# Side-chain replacements in a minibinder against ribosome-binding factor A

The target is ribosome-binding factor A from an Actinomycetota bacterium, possibly a single domain of it: MSKRTEKVAQAIQHALGDILIKDIKDPKLNLVSISKVEVTPDLKIADVYFTSLRTPADTVKQRLVKAEGALKSRLVKKVRLKYTPNLRFFEDKSTEYTLEISKILQDLDKEESDEK

The starting design is a 93-residue minibinder: SEYVDFVLDRFVDLLANLKKYSPEERLLTAKRALNVFLNSEDEDFYNQVMKRIKEVEKRQGKKKAKKAYRYFLKLFKLFKRIKKEKEAEKANQ

Structure prediction before any mutation:
């Protein structure tokens, strides 16, 4: 991916994150995170990778696909794209680093409890 | 940006008030902070977190601010390792 497409992908990732937090009122999307976005060189397609803590990934994907039009409409306002890319949604199945972050958080939780 | 502000505000609130958050919320919050860090200069991310920890000191007291800083350093060490690994992977592609 070129530096230009990387900057566009990053802008899309941040904008979609904001939209999901502030503008989308679907409770099935409440604990969904956008972990990565990749754009095609022609900027016509954005592959959006998500993680979900509680809602099954198939349900999240179905809901995101149904919301694509609303997401694209809001994305145009935030990123100032000449053409709004079509969005494709994939579960981020990477578990790398999740276990390490969880371990630190568990240790901090135990440390705080032991101090009381 | 508004997203970055939301993520970092919640991240620092997690560090200062860990028991307020469920295990699932803690993980989500930390992963969002990692993603912000991966798209930031190390010093800028550190300074933005430290600015918020100073606000914790003003509003919640020195004890909570010291705790938040200690917790931050542990996560930040991991975040820096992750960033180096991702940069090395990208260089080999």
């Amino acid at each position: 991916m070129s530096k230009r497409t990387e900057k566009v992908a990053q802008a899309i990732q941040h904008a979609l994150g904001d939209i999901l937090i502030k503008d989308i009122k679907d409770p099935k999307l409440n604990l969904v995170s956008i972990s990565k976005v990749e754009v095609t060189p022609d900027l016509k397609i954005a592959d959006v990778y998500f993680t979900s803590l509680r809602t099954p990934a198939d349900t999240v994907k179905q809901r995101l696909v149904k919301a694509e039009g609303a997401l694209k409409s809001r994305l145009v306002k935030k990123v100032r794209l000449k053409y709004t890319p079509n969005l494709r949604f994939f579960e981020d199945k990477s578990t790398e680093y999740t276990l390490e972050i969880s371990k630190i958080l568990q240790d901090l939780d135990k440390e705080e409890s032991d101090e009381k | 940006s508004e997203y970055v502000d939301f993520v970092l505000d919640r991240f620092v609130d997690l560090l200062a008030n860990l028991k307020k958050y469920s295990p699932e919320e803690r993980l989500l919050t930390a992963k969002r902070a990692l993603n912000v860090f991966l798209n930031s200069e190390d010093e800028d991310f550190y300074n933005q977190v430290m600015k918020r920890i100073k606000e914790v000191e003003k509003r919640q007291g020195k004890k909570k601010a010291k705790k938040a800083y200690r917790y931050f350093l542990k996560l930040f060490k991991l975040f820096k390792r992750i960033k180096k690994e991702k940069e090395a992977e990208k260089a080999n592609q």

The site spans a target helix bearing Q10, H14 and I21, a strand around V32–S35, and a late helix where hydrophobic I101, I104, L105 and L108 lie among acidic E100, D109, E111 and E112. The binder meets it with helices 1, 2 and 4 and a loop. All structures and outcomes here come from computation, and nothing has been measured. Residues belong to the binder unless assigned to the target.

## 1. R26M+A30G

R26M+A30G is expected to weaken the complex. In helix 2, methionine keeps arginine's contacts with target L105 and D109 but cannot form its salt bridge to D109. Glycine loses a faint contact with target L105 and generally destabilizes helices, so either replacement could be responsible.

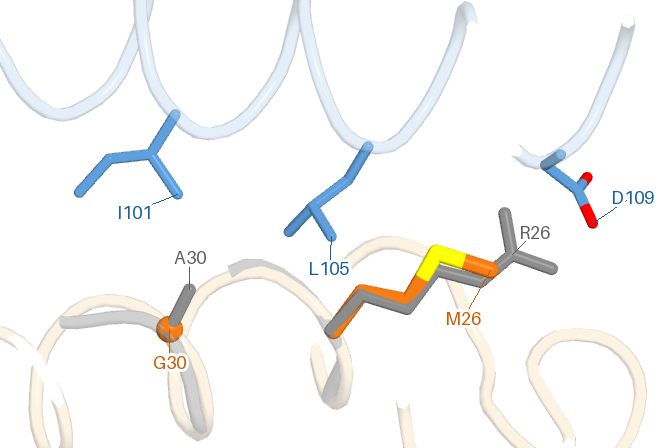
R26M+A30G near target I101, L105 and D109, with the old binder overlaid on the new pose, old side chains gray, new ones orange and target residues blue. Throughout, dashed lines are the polar contacts of just the one model drawn; some don't hold up in repeat predictions, and the text doesn't count them.

## 2. L18A+A30D

The L18A+A30D variant is predicted to bind worse. In the loop, alanine retains target L108 and gains a backbone hydrogen bond to target E112, but loses leucine's contact with target D109. D30 sets a charge against hydrophobic target I101 and L105, probably an unfavorable pairing.

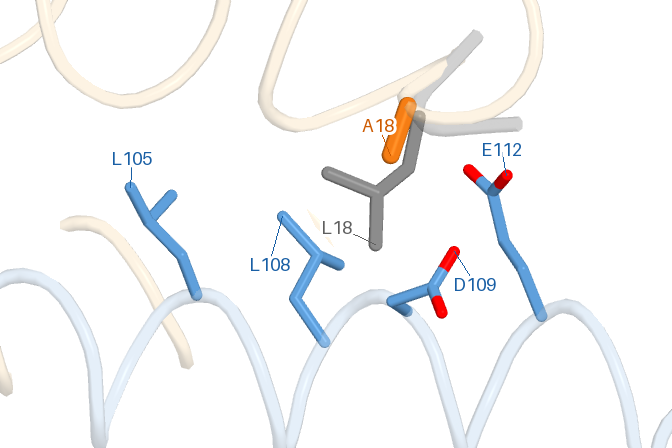
L18A beside target L105, L108, D109 and E112.

## 3. E24D+R70Y

The E24D+R70Y mutant should, by prediction, bind as avidly as the best design so far. The shorter acid in helix 2 keeps its salt bridge to target R54 and also contacts target L31. In helix 4, tyrosine trades salt bridges with target E111 and E115 for a hydrogen bond to E111. Gain and loss may cancel.

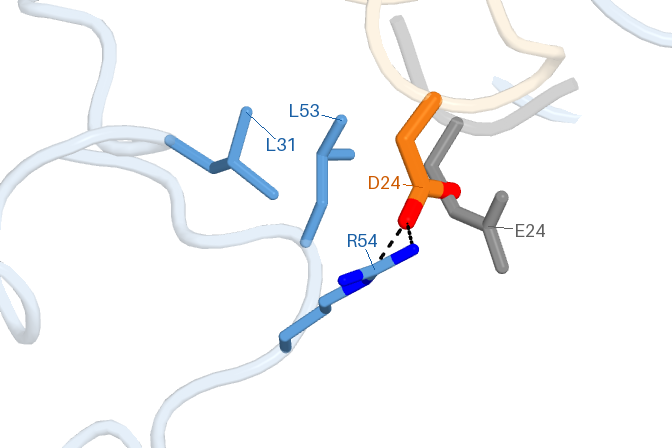
E24D with target L31, L53 and R54.

## 4. V4L+L75F

The modelled V4L+L75F variant performs on par with the best design so far. Position 4 in helix 1 loses its marginal contact with target H14, while F75 in helix 4 extends from target I104 to L105. The added hydrophobic contact brings no evident net benefit.

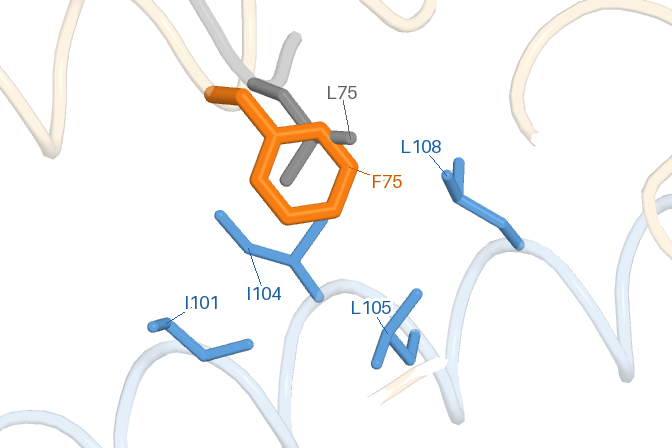
L75F among target I101, I104, L105 and L108.

## 5. N39Q+Y71N

N39Q+Y71N is expected to leave the complex about as strong. The longer amide in helix 2 hydrogen-bonds to target Q13 and H14 as well as Q10, and N71 in helix 4 still touches target L108. Loss of the bridge between R70 and target E111 may offset the new bonds.

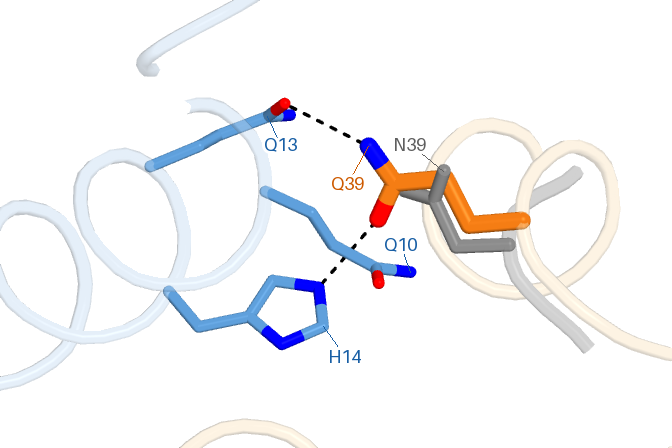
N39Q facing target Q10, Q13 and H14.

## 6. Y3H+K19H

The Y3H+K19H variant is predicted to bind about as well. H3 gives up tyrosine's contacts with target H14, G17, D18 and I21. H19 replaces the loop's salt bridge to target D109 with a hydrogen bond and loses target S113. The contacts do not explain why these losses are tolerated.

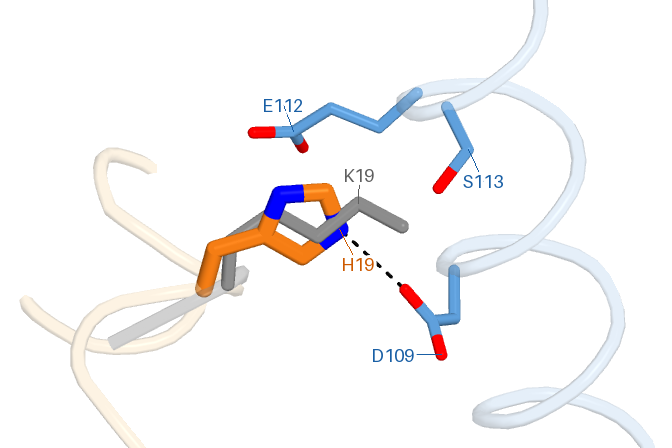
K19H beside target D109, E112 and S113.

## 7. L18V+E24R

The L18V+E24R mutant should match the best design so far in predicted avidity. Valine preserves contact with target L108 and D109 and adds E112, so a smaller branched side chain seems adequate. R24 forfeits the salt bridge to like-charged target R54, which appears dispensable here.

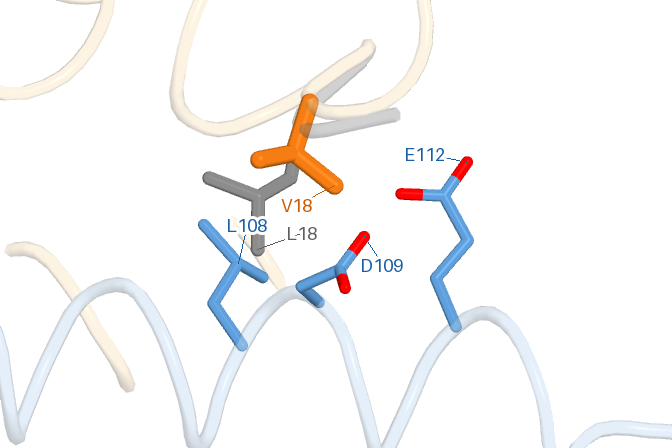
L18V near target L108, D109 and E112, with the old binder overlaid on the new pose.

## 8. N35D+Y71H

The modelled N35D+Y71H variant performs far better than the best design so far and takes its place. In helix 2, D35 settles against target S35, which asparagine only grazed, and nearby K31 moves its hydrogen bond from target T98 to S35. H71 keeps target L108 and adds E112. Aspartate may help position K31 toward the strand, but neither replacement can be credited alone.

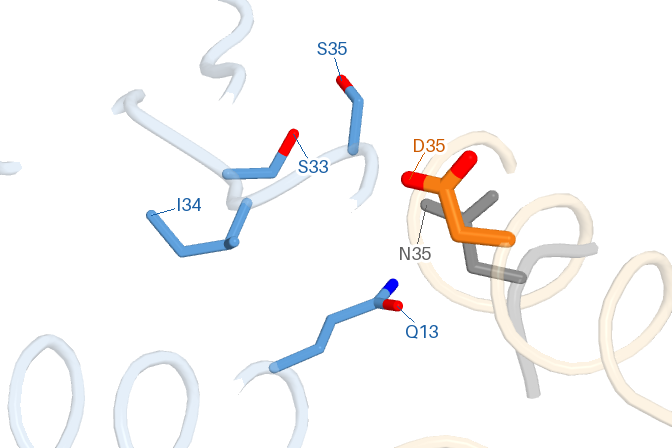
N35D beside target Q13, S33, I34 and S35.

## 9. E24D+H71R

E24D+H71R is expected to strengthen the complex and is carried forward. D24 retains target L31 and the bridge to target R54, fitting more closely against that arginine. R71 lies along target L108 and takes over the salt bridge to target E112 from K67. A long chain with a positive tip plausibly suits this mixed hydrophobic and acidic surface, though its contribution is not isolated.

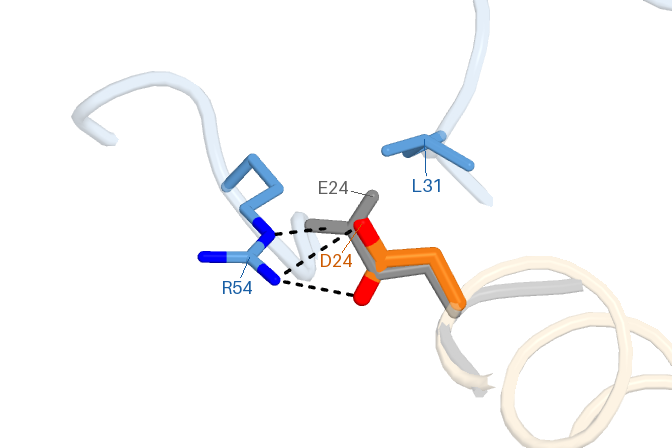
E24D against target L31 and R54.

## 10. L18A+L34M

The L18A+L34M variant is predicted to bind worse. M34 in helix 2 keeps target I101 and adds Y97. A18, however, again loses target D109, and neighboring K19 loses its salt bridge to that residue and its hydrogen bond to target S113. Alanine may be too small to hold the loop in place.

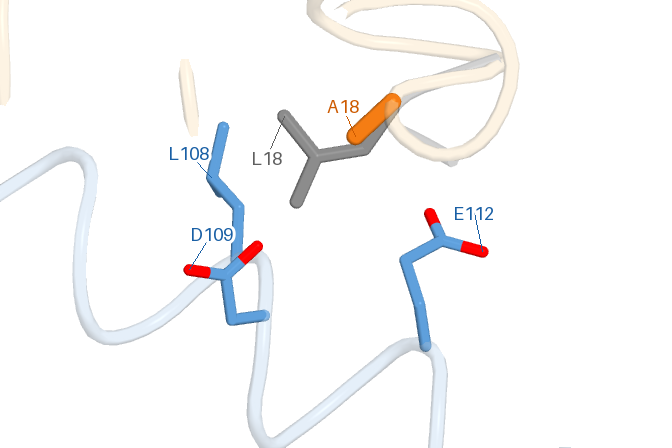
L18A near target L108, D109 and E112.

## 11. K74R+L78W

The K74R+L78W mutant should, by prediction, bind less avidly than the best design so far. In helix 4, R74 preserves the bridge to target E111 and adds contact with target L108. Leucine at 78 touched target E100, I101 and I104, whereas tryptophan retains only I104, suggesting that its bulky ring fits poorly.

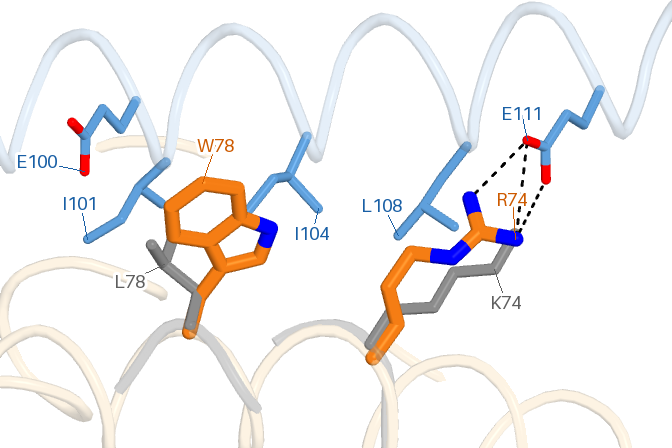
K74R+L78W with target E100, I101, I104, L108 and E111.

## 12. K19Q+R32A

The modelled K19Q+R32A variant performs far worse than the best design so far. Neutral Q19 exchanges the salt bridge to target D109 for a hydrogen bond. In helix 2, A32 loses both arginine's contact with target I21 and its hydrogen bond to the backbone of target V32. Since a similar exchange at 19 was tolerated in trial 6, R32A is the likelier cause.

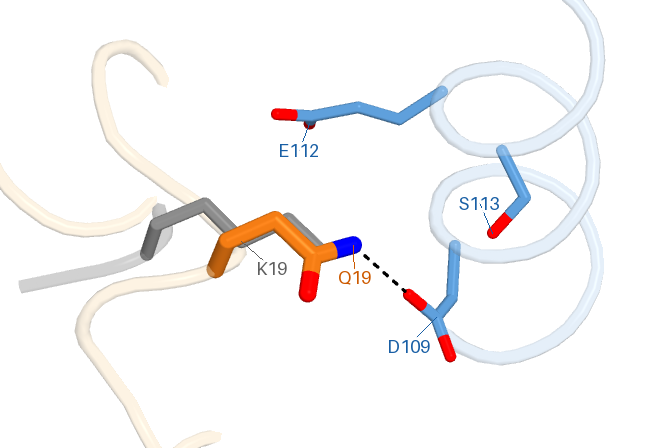
K19Q beside target D109, E112 and S113.

## 13. R26K+R32M

R26K+R32M is expected to weaken the complex greatly. K26 still bridges to target D109, although L18 and K19 lose their interactions with it. M32 touches target S33 instead of I21 and cannot donate the hydrogen bond to the target V32 backbone. This second large setback suggests that position 32 needs arginine's polar tip as well as its length.

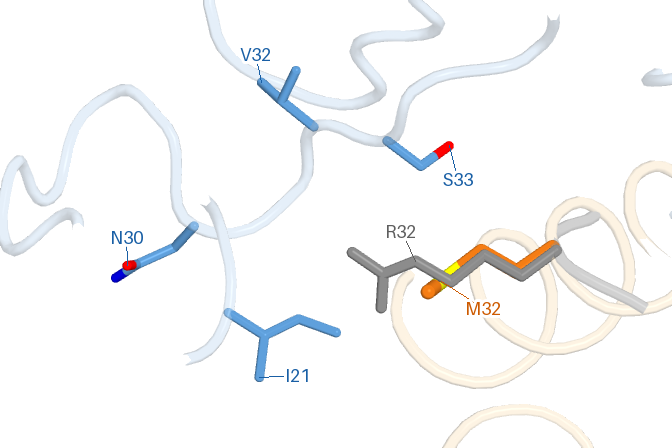
R32M near target I21, N30, V32 and S33.

## 14. Y3V+L18F

The Y3V+L18F variant is predicted to bind far worse. V3 makes no lasting target contact, while F18 adds target L105 to L108 and D109. The pose shifts, separating E2 from target K22 and F6 from target I21. Y3H also removed the contacts at 3 without a net penalty, so crowding by phenylalanine is a plausible, unproven cause.

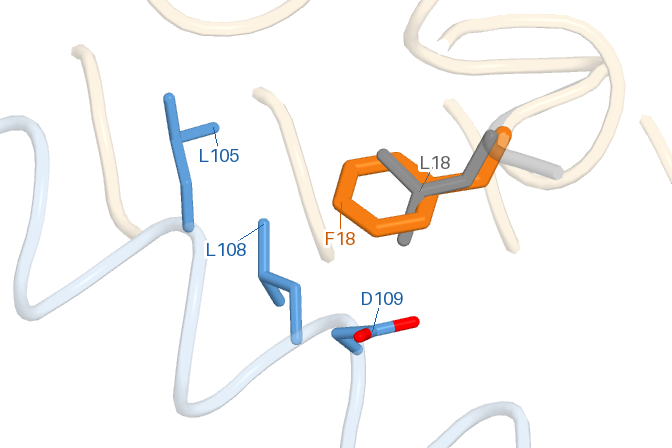
L18F near target L105, L108 and D109, with the old binder overlaid on the new pose.

## 15. K31I+L78F

The K31I+L78F mutant should have lower predicted avidity than the best design so far. Isoleucine in helix 2 loses lysine's hydrogen bond to target S35 and its contact with target T51, leaving only glancing contacts. F78 adds target Y97, but L34 and F79 both lose target I101. The missing polar link and the larger ring could each contribute.

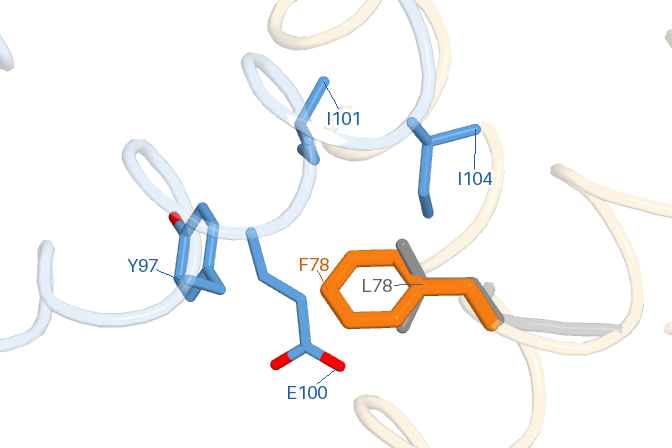
L78F among target Y97, E100, I101 and I104.

## 16. N39Y+E89F

The modelled N39Y+E89F variant performs on par with the best design so far. Y39 rests against target Q10 and Q13, trading hydrogen bonds with them for one to the target V37 backbone. F89 in helix 4 leaves the interface, removing both a likely repulsion from target E96 and a hydrogen bond to target Y97, which E85 now supplies. These exchanges appear to balance.

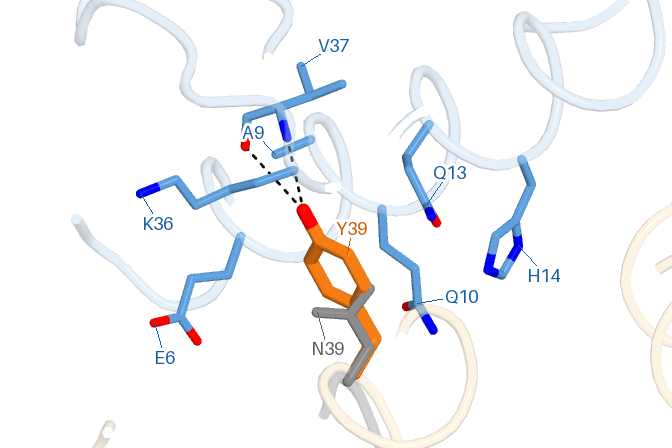
N39Y with target E6, A9, Q10, Q13, H14, K36 and V37.

## 17. N39L+L78K

N39L+L78K is expected to strengthen the complex and is carried forward. L39 gives up asparagine's hydrogen bonds but lies against target Q10, Q13 and H14. K78 keeps contact with target I104 and takes over the bridge to target E100 from R81, while I82 covers the vacated target I101. Flexible lysine may suit this boundary between greasy and acidic surface better than a ring, though the gain belongs to the pair.

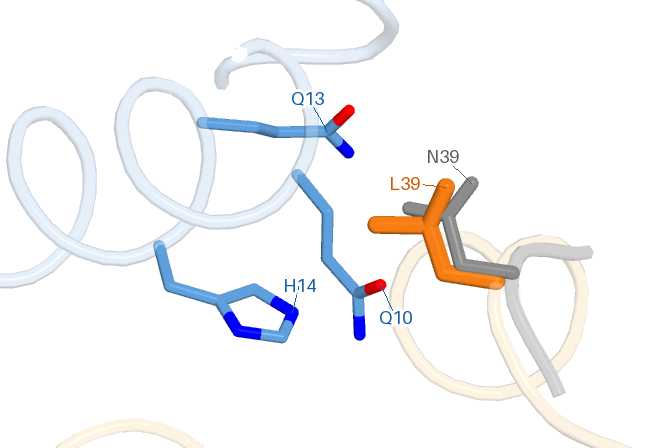
N39L against target Q10, Q13 and H14.

## What the target asks of a binder

The best design overall carries E24D+N35D+N39L+Y71R+L78K. It is predicted to bind far better than the start, with a confidently modelled interface.

Its sequence is: SEYVDFVLDRFVDLLANLKKYSPDERLLTAKRALDVFLLSEDEDFYNQVMKRIKEVEKRQGKKKAKKAYRRFLKLFKKFKRIKKEKEAEKANQ

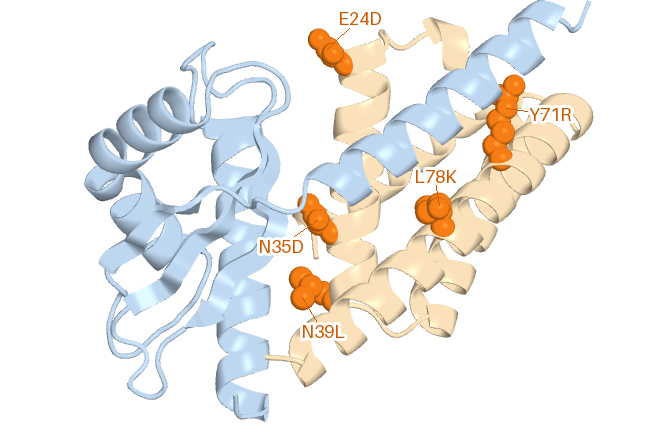
The final complex, with the target pale blue, the binder pale orange and side chains that differ from the start as orange spheres.

Because replacements came in pairs, preferences at single positions remain inferences. The predictions favor covering the hydrophobic face of the target's late helix, here with L18, L27, L34, L75, F79 and I82, and meeting its acidic rim with long, positive side chains. R26 pairs with target D109, R71 with target E112 and K78 with target E100. Position 18 appears to need a medium branched side chain, leucine or valine.

Along the target strand, the predictions favor R32 for its bond to the target V32 backbone, and K31 with D35 at target S35. Aspartate at 24 complements target R54, although that bridge seems optional. Position 39 accepts varied chemistry, with leucine in the best design.

The predictions argue most strongly against removing R32. They also disfavor alanine or phenylalanine at 18 and aromatic rings at 78, and more tentatively replacing R26, putting isoleucine at 31, or placing glycine or aspartate at 30.